The target is a MafI family immunity protein.

Target sequence: MSDFAIVESLFSRLLSALNGVFSVSEIAEVSEFVDVGEYGLALDTAVDIFVEERKVPEEHVIVLVQSLAIALALPTAEYSERLRAAGRE

Starting nanobody, numbered sequentially along the chain: QVQLQESGGGLVQPGGSLRLSCAASGSVSSDNPMGWYRQTPGNQRELVATISGKGRIRYADSLKGRFTISRENAENTVYLQMNSLKPEDTAIYYCKYSDYSGSSGIYSYWGQGTQVTVSS

Backbone model:
């Protein structure tokens, strides 16, 4: 599976896991960035929504975000730390 | 249906500034995001900046610190302040309005574009 196919598959799994947690417009906001290939912005947006809206991420969501950060060569610890902090606030 | 009107483009010297405006009219909601994209001949449109209905702002990484997006909700107008302009910023700049209200997906509206030319 190509690197982009892996990233797209992980985002599909993440967006599915966010049903019932994110509103329809929040899901669409992340999905729009995925659709145009702005994967870093899509991931940033998903994490920012958790933080800004004070949503509590389940562990499997955190793992998916970590997997995406790794696949995108982004600083994984920063993403997971922000998500865990969102759950405590 | 939504109509978008860009303005504020033009010719500017390197290091200069321009402020683009995009007024949205028709069936517009302040809950839907707006943004700016740009396109050079022979290339796909690329993201410049977006602002969501809740004010969440995103910039393309290469443009951080030089461009600022803002939104006037009472007028359904989005602005792009472009500072420290470089010749590589020369492009047609398009305003985008994304209608998230549809249950079956996102519908995007685009303006006609405004030319920005950075040249000495």
């Amino acid at each position: 599976m190509s690197d982009f196919a892996i990233v797209e598959s992980l985002f599909s799994r993440l967006l599915s896991a966010l049903n019932g947690v994110f509103s329809v417009s929040e899901i669409a906001e992340v999905s729009e960035f995925v659709d145009v290939g702005e994967y870093g912005l899509a991931l940033d947006t998903a994490v920012d929504i958790f933080v800004e809206e004070r949503k509590v991420p389940e562990e499997h969501v955190i793992v998916l975000v970590q997997s995406l950060a790794i696949a995108l060569a982004l600083p994984t610890a920063e993403y997971s730390e922000r998500l865990r902090a969102a759950g405590r606030e | 249906q939504v109509q978008l009107q860009e303005s504020g483009g033009g010719l500017v010297q390197p290091g200069g500034s321009l402020r683009l405006s995009c007024a949205a009219s028709g069936s517009v909601s302040s809950d839907n995001p707006m943004g700016w994209y740009r396109q050079t001949p022979g290339n796909q449109r690329e993201l410049v900046a977006t602002i969501s209905g809740k004010g969440r702002i995103r910039y393309a990484d290469s443009l951080k610190g030089r461009f600022t997006i803002s939104r006037e909700n009472a007028e359904n107008t989005v602005y792009l302040q472009m500072n420290s302009l470089k010749p590589e910023d020369t492009a047609i700049y398009y305003c985008k309005y994304s209608d998230y209200s549809g249950s079956s997906g996102i519908y995007s509206y685009w303006g006609q574009g405004t030319q920005v030319t950075v040249s000495s």

All structures and binding effects described here were computed, and however believable they seem, none was measured.

## Design 1: R58Y

R58Y, in the binder's CDR2, left predicted affinity essentially unchanged. Arg58 had rested against the target's Phe33, Leu41 and Thr45, with a hydrogen bond to Thr45 and a salt bridge to Asp48. Tyrosine kept these partners but replaced the salt bridge with a hydrogen bond, apparently an even trade. The starting nanobody remained the parent.

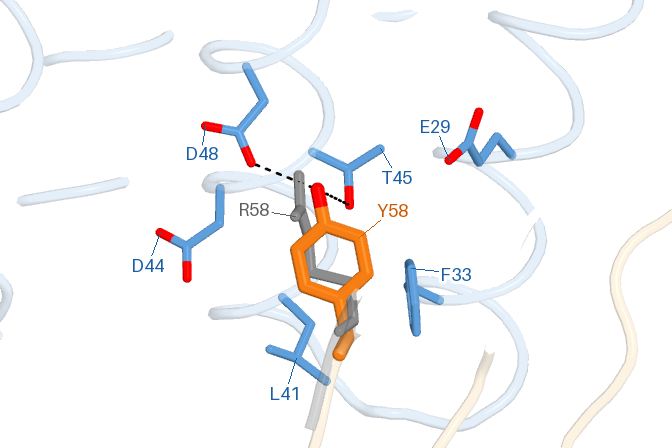
R58Y near the target's Phe33, Leu41, Thr45 and Asp48, with the old side chain gray, the new one orange and target residues blue. These views use one predicted model apiece and draw its polar contacts as dashes; the text follows the consensus of the predictions, so the two can differ.

## Design 2: S103L

The CDR3 mutation S103L was predicted to be harmless but no help. Neither serine nor leucine made lasting contact with the target. A salt bridge appeared elsewhere, between the binder's Arg56 and the target's Glu53, but the mutation was not kept.

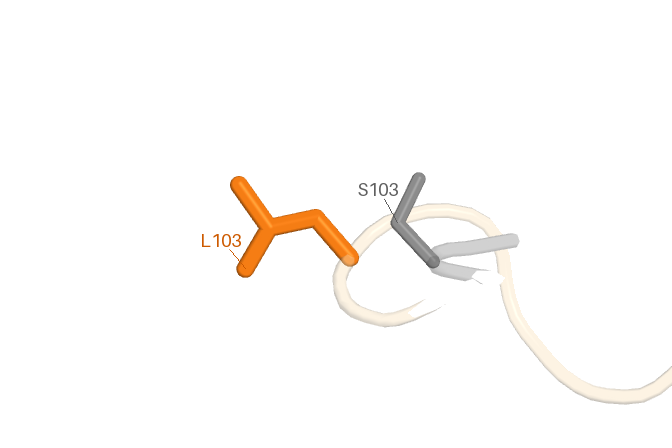
S103L, with no target residue near enough to draw.

## Design 3: Y100E

With Y100E in CDR3, predicted affinity decreased. Tyr100 had lain against the target's Ser25, Ala28 and Glu29 and hydrogen-bonded to Glu32. The variant could not be placed reliably, plausibly because it lost the ring and brought a negative charge toward two glutamates. Tyrosine stayed.

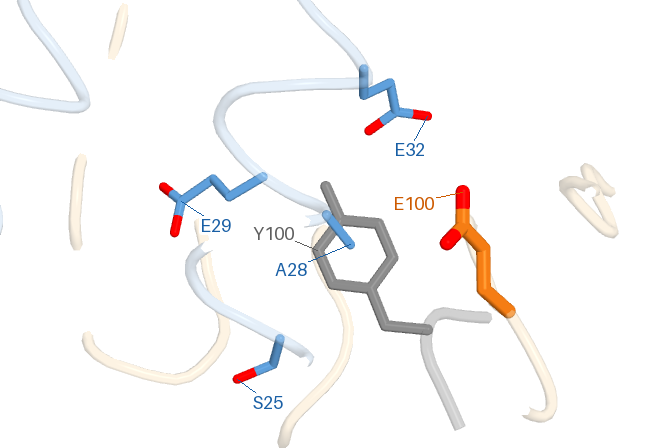
Y100E laid onto the parent's pose, beside the target's Ser25, Ala28, Glu29 and Glu32.

## Design 4: R58K

R58K came out ahead in the prediction and became the parent. Lysine kept the salt bridge to the target's Asp48 and the packing against Phe33 and Thr45, while arginine's Leu41 contact and hydrogen bond to Thr45 dropped out. The contacts do not explain the gain, though the slimmer side chain may have fitted more easily.

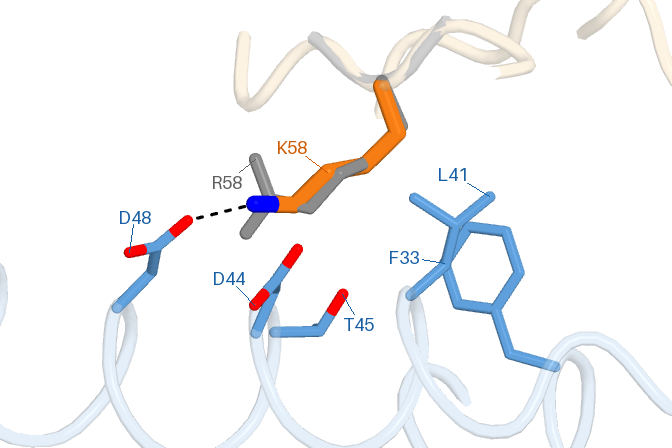
R58K among the target's Phe33, Leu41, Thr45 and Asp48.

## Design 5: S98N

S98N, in CDR3, made no real difference to predicted affinity. Asparagine hydrogen-bonded to the target's Glu32 just as serine had, and the binder's framework Tyr37 added a bond to the same glutamate. Either small polar residue seemed adequate, and serine was retained.

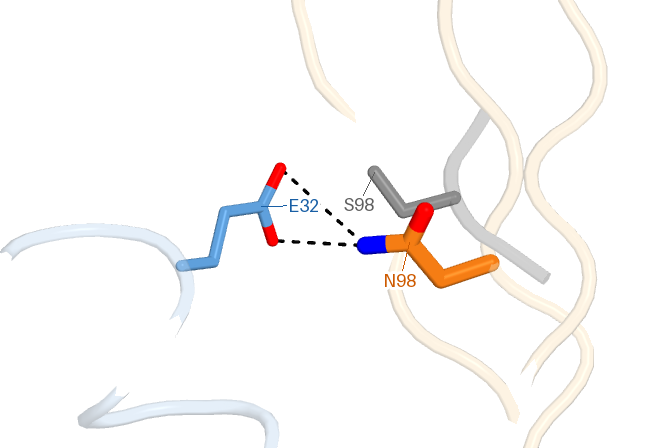
S98N next to the target's Glu32.

## Design 6: S52Y

Predicted affinity decreased sharply with S52Y in CDR2. Ser52 had only grazed the target's Glu29. Tyrosine pressed against Glu29 and Phe33, but the binder's Thr50 lost Phe33 and its Arg56 stopped packing against Glu29. The ring probably crowded its neighbors, and it was dropped.

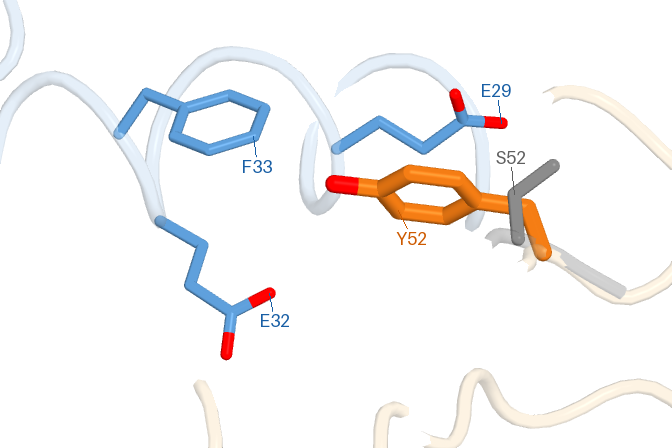
S52Y beside the target's Glu29, Glu32 and Phe33.

## Design 7: R56S

R56S, also in CDR2, was predicted to be very harmful. Arg56 had formed salt bridges with the target's Glu29 and Glu52 and lain against Glu29 and Ile49. Serine has neither the reach nor the charge for this, and no dependable binding pose emerged. The parent stood.

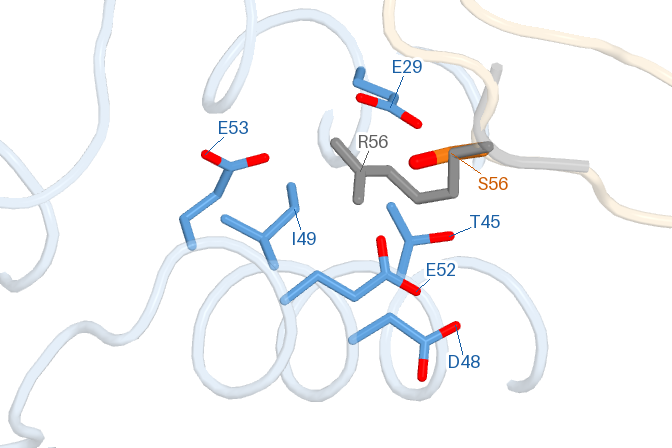
R56S laid onto the parent's pose, near the target's Glu29, Ile49, Glu52 and Glu53.

## Design 8: S52I

S52I came out behind in the prediction and was set aside. Isoleucine made fuller contact with the target's Glu29 than serine had, but a branched hydrocarbon is likely a poor neighbor for a carboxylate in a confined space.

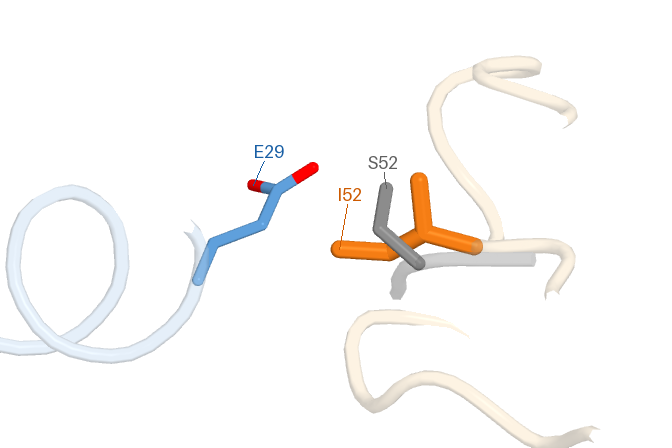
S52I beside the target's Glu29.

## Design 9: I106L

I106L, in CDR3, increased predicted affinity greatly and became the parent. Isoleucine had touched the target's Ala28 and Glu32, whereas leucine kept Ala28 and reached Ser31 and Asp35.

The surrounding contacts shifted too. The binder's CDR1 Pro33 settled against the target's Ala28 and Glu29, and Tyr37 hydrogen-bonded to Glu32. The binder's Arg56 gave up its packing against Glu29, and Tyr100 lost Ser25 and its bond to Glu32. Moving the branch one carbon outward may have let the binder sit better on this helix.

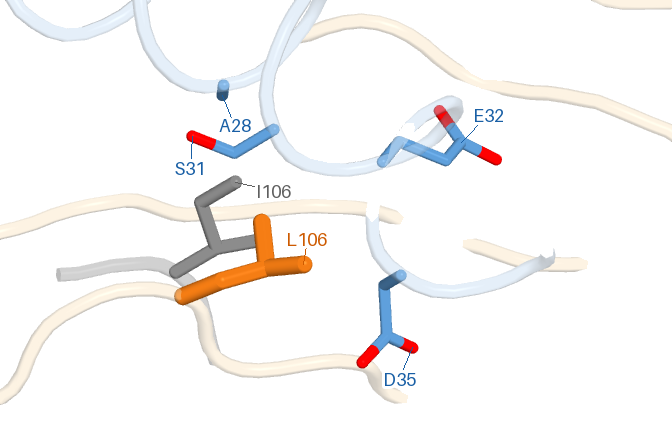
I106L with the old binder laid onto the new pose, by the target's Ala28, Ser31, Glu32 and Asp35.

## Design 10: K54E

The CDR2 mutation K54E fell far behind the parent in the prediction. Lys54 had formed a salt bridge with the target's Glu53. Glutamate hydrogen-bonded to Ser23 and Ser25 instead, but sat close to the like charges of Glu26 and Glu53.

The binder's Lys96 and Ser108 gained polar contacts with the target's Asp35, while Pro33 lost Glu29 and Leu106 lost Ala28. Repulsion probably outweighed the new bonds, and lysine stayed.

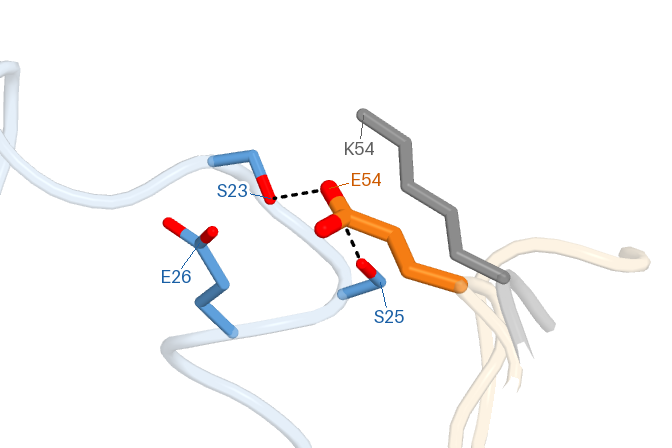
K54E with the old binder laid onto the new pose, near the target's Ser23, Ser25 and Glu26.

## Design 11: K58E

K58E brought a large decrease in predicted affinity. In this parent, Lys58 lay across the target's Phe33, Leu41 and Thr45 and paired with Asp48. The variant had no trustworthy pose, as might be expected when a salt bridge turns into a repulsion, and it was discarded.

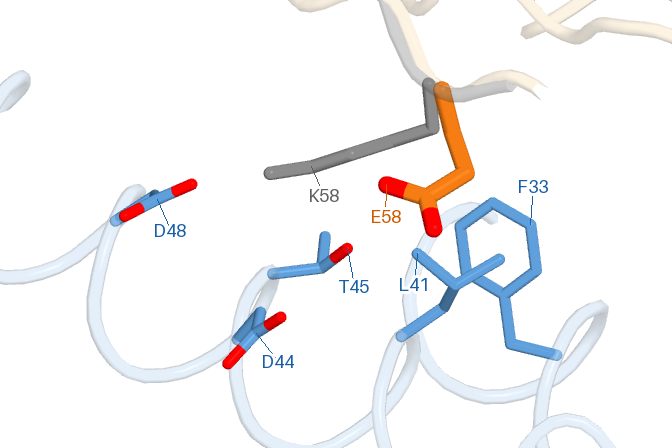
K58E laid onto the parent's pose, near the target's Phe33, Leu41, Thr45 and Asp48.

## Design 12: R56H

The prediction put R56H far behind. Arg56 by now bridged the target's Glu29, Glu52 and Glu53 while resting on Ile49. Histidine, shorter and mostly neutral, presumably could not span that cluster, and the binder's placement became uncertain. Arginine was kept.

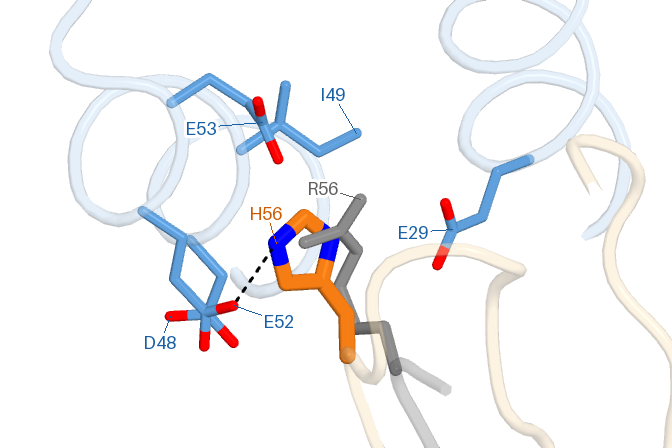
R56H near the target's Glu29, Ile49, Glu52 and Glu53.

## Design 13: S52H

S52H was predicted to be strongly harmful and was not adopted. Serine sat against the target's Glu29 in this parent, and histidine added a hydrogen bond to it. The binder's Lys54 also gained a salt bridge to Glu26, and Arg56 regained packing against Glu29. However, the binder's Pro33 lost Ala28 and Glu29, and Tyr37 lost its bond to Glu32. As with tyrosine and isoleucine, size seemed the likely problem.

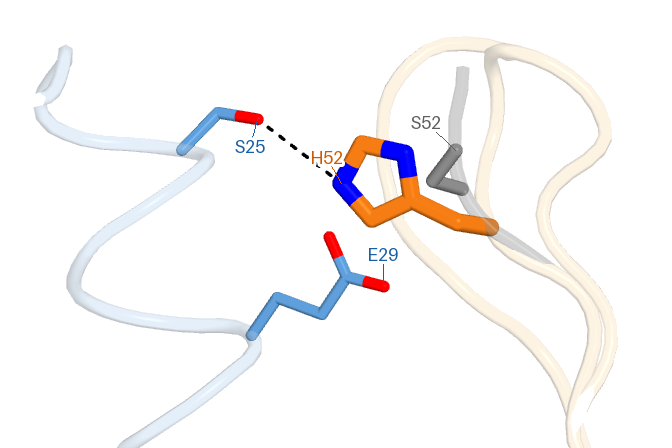
S52H beside the target's Ser25 and Glu29.

## Design 14: R56L

Predicted affinity decreased steeply with R56L, so the parent was unchanged. Leucine might suit the target's Ile49, but it cannot replace arginine's salt bridges to Glu29, Glu52 and Glu53. No convincing pose was found.

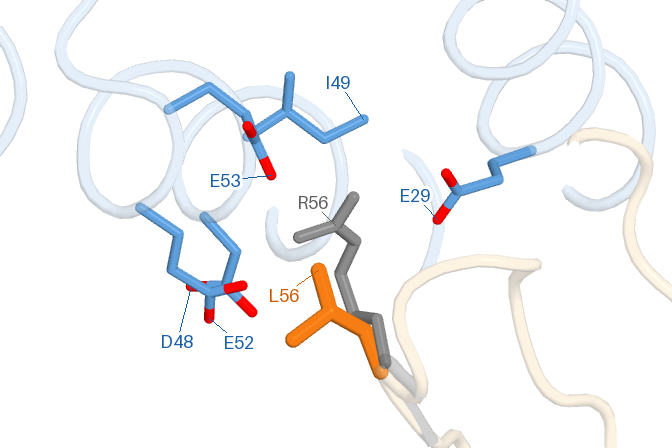
R56L laid onto the parent's pose, near the target's Glu29, Ile49, Glu52 and Glu53.

## Design 15: R56Y

R56Y came out far behind in the prediction and was rejected. Tyrosine offers length and a hydrogen-bond donor, yet it too left the pose unresolved. Every replacement tried for Arg56 lacked its full positive charge, suggesting that the target's glutamate cluster called for one.

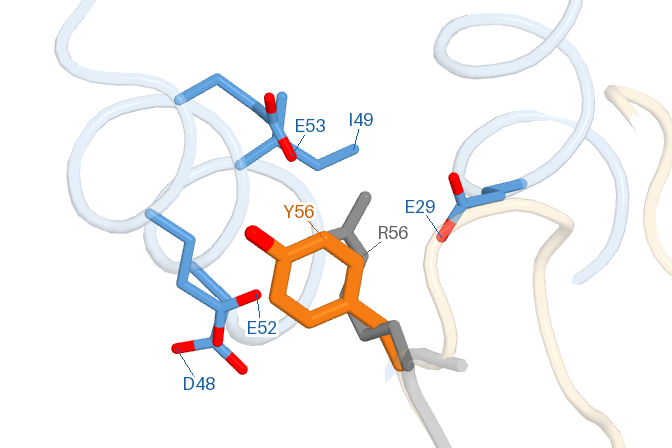
R56Y laid onto the parent's pose, near the target's Glu29, Ile49, Glu52 and Glu53.

## Design 16: Y59F

Y59F, in CDR2, was neutral in the prediction. Both rings only brushed the target's Leu41, so the hydroxyl appeared to contribute little. The parent kept its tyrosine.

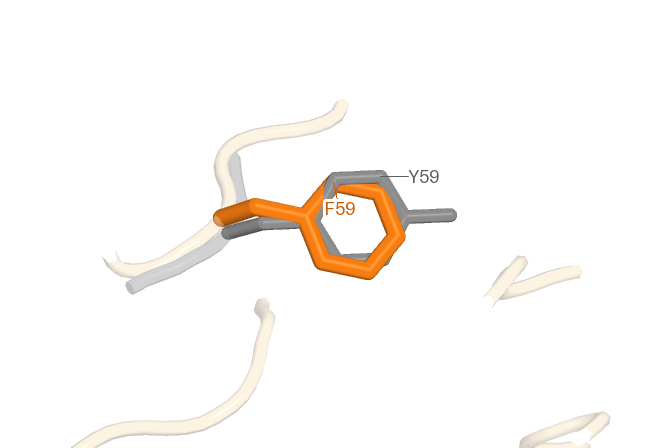
Y59F, with no target residue within drawing range.

## Design 17: Y100F

Y100F decreased predicted affinity substantially and was not carried forward. In this parent, Tyr100 lay against the target's Val24, Ile27 and Ala28, whereas phenylalanine contacted Ala28 and Glu32. The binder's Pro33 lost Ala28 and Glu29, and Leu106 lost Ser31. The hydroxyl had no evident hydrogen bond to the target, so its importance is not fully explained, but it may have helped position the ring.

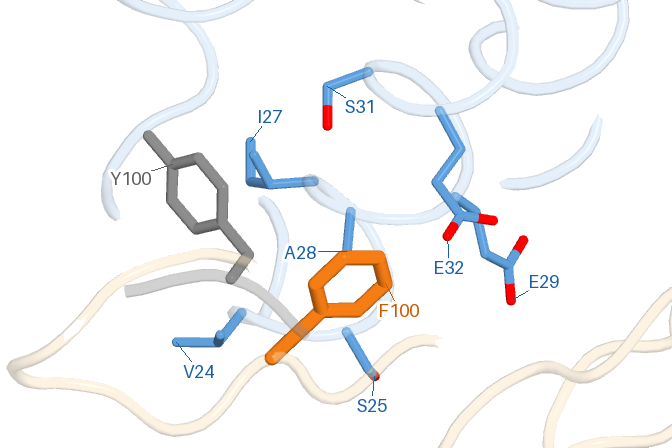
Y100F beside the target's Val24, Ile27, Ala28 and Glu32.

## Design 18: K58W

For K58W the prediction was very harmful, and lysine stayed. Tryptophan covered the target's Phe33 and Leu41 but lost Thr45 and the salt bridge to Asp48. The binder's Leu47 also lost Glu38, Thr50 lost Phe33 and Pro33 lost Glu29, despite new bonds from its Asp31 to Ser25 and Lys54 to Glu26. Unlike the tyrosine tolerated earlier, this larger ring offered Asp48 no partner and probably displaced its neighbors.

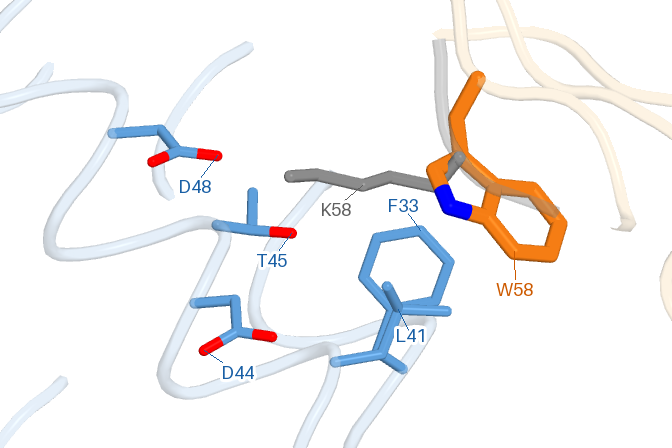
K58W among the target's Phe33, Leu41, Thr45 and Asp48.

## Design 19: L106T

L106T caused a large decrease in predicted affinity and was dropped. Leucine had reached the target's Ala28, Ser31 and Asp35, while threonine scarcely met Ala28 and Glu32. The binder's Pro33 contacts and the Tyr37 hydrogen bond disappeared, and Arg56 and Tyr100 returned toward their earlier packing. Threonine, like isoleucine, branches next to the backbone, which supports the idea that leucine's shape and reach mattered.

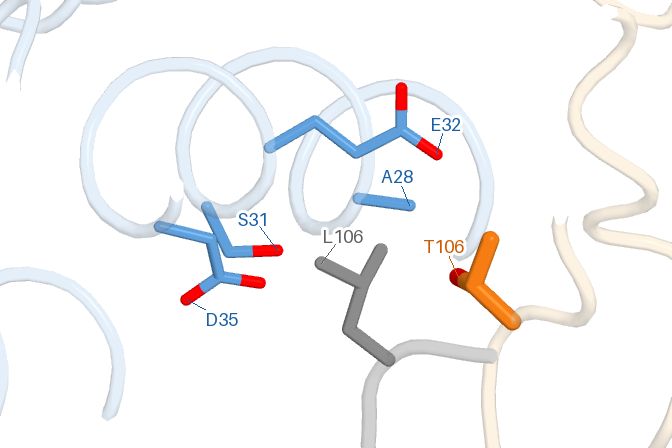
L106T beside the target's Ala28, Ser31, Glu32 and Asp35.

## The resulting nanobody and its target

The best design was R58K/I106L, which came out far ahead of the starting nanobody in the prediction and had a confidently modelled interface.

Its sequence: QVQLQESGGGLVQPGGSLRLSCAASGSVSSDNPMGWYRQTPGNQRELVATISGKGRIKYADSLKGRFTISRENAENTVYLQMNSLKPEDTAIYYCKYSDYSGSSGLYSYWGQGTQVTVSS

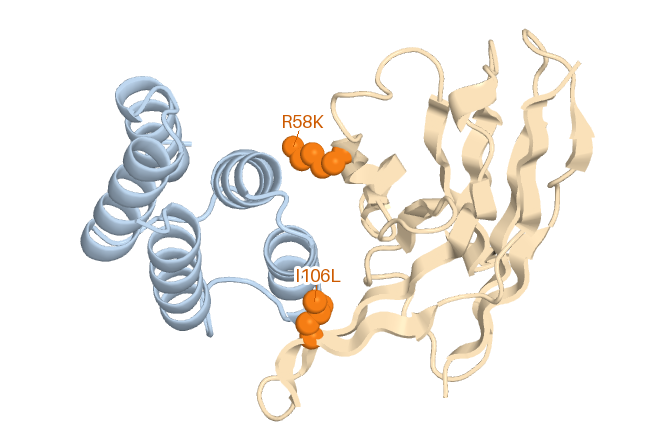
The final complex, with the target pale blue, the binder pale orange and the side chains changed from the start as orange spheres.

On this acidic, largely helical surface, the predictions favored long, positively charged CDR2 side chains: Lys54 facing the target's Glu53, Arg56 spanning Glu29, Glu52 and Glu53, and Lys58 crossing Phe33 and Thr45 to reach Asp48. Binder position 52 did best as a small serine.

In CDR3, they favored Leu106 against the target's Ala28, Ser31 and Asp35, and Tyr100 against Val24, Ile27 and Ala28. The target's Glu32 was held by the binder's Lys96, Tyr37 and a small polar residue at 98. Binder residues Pro33, Leu47 and Thr50 supplied further packing but were never varied, while the mutations at 59 and 103 made little difference.

The predictions argued against glutamate at binder positions 54, 58 or 100, an uncharged residue at 56, bulk at 52, tryptophan at 58, phenylalanine at 100 and branching next to the backbone at 106. New contacts tended not to pay when they came at the expense of existing salt bridges or neighboring packing.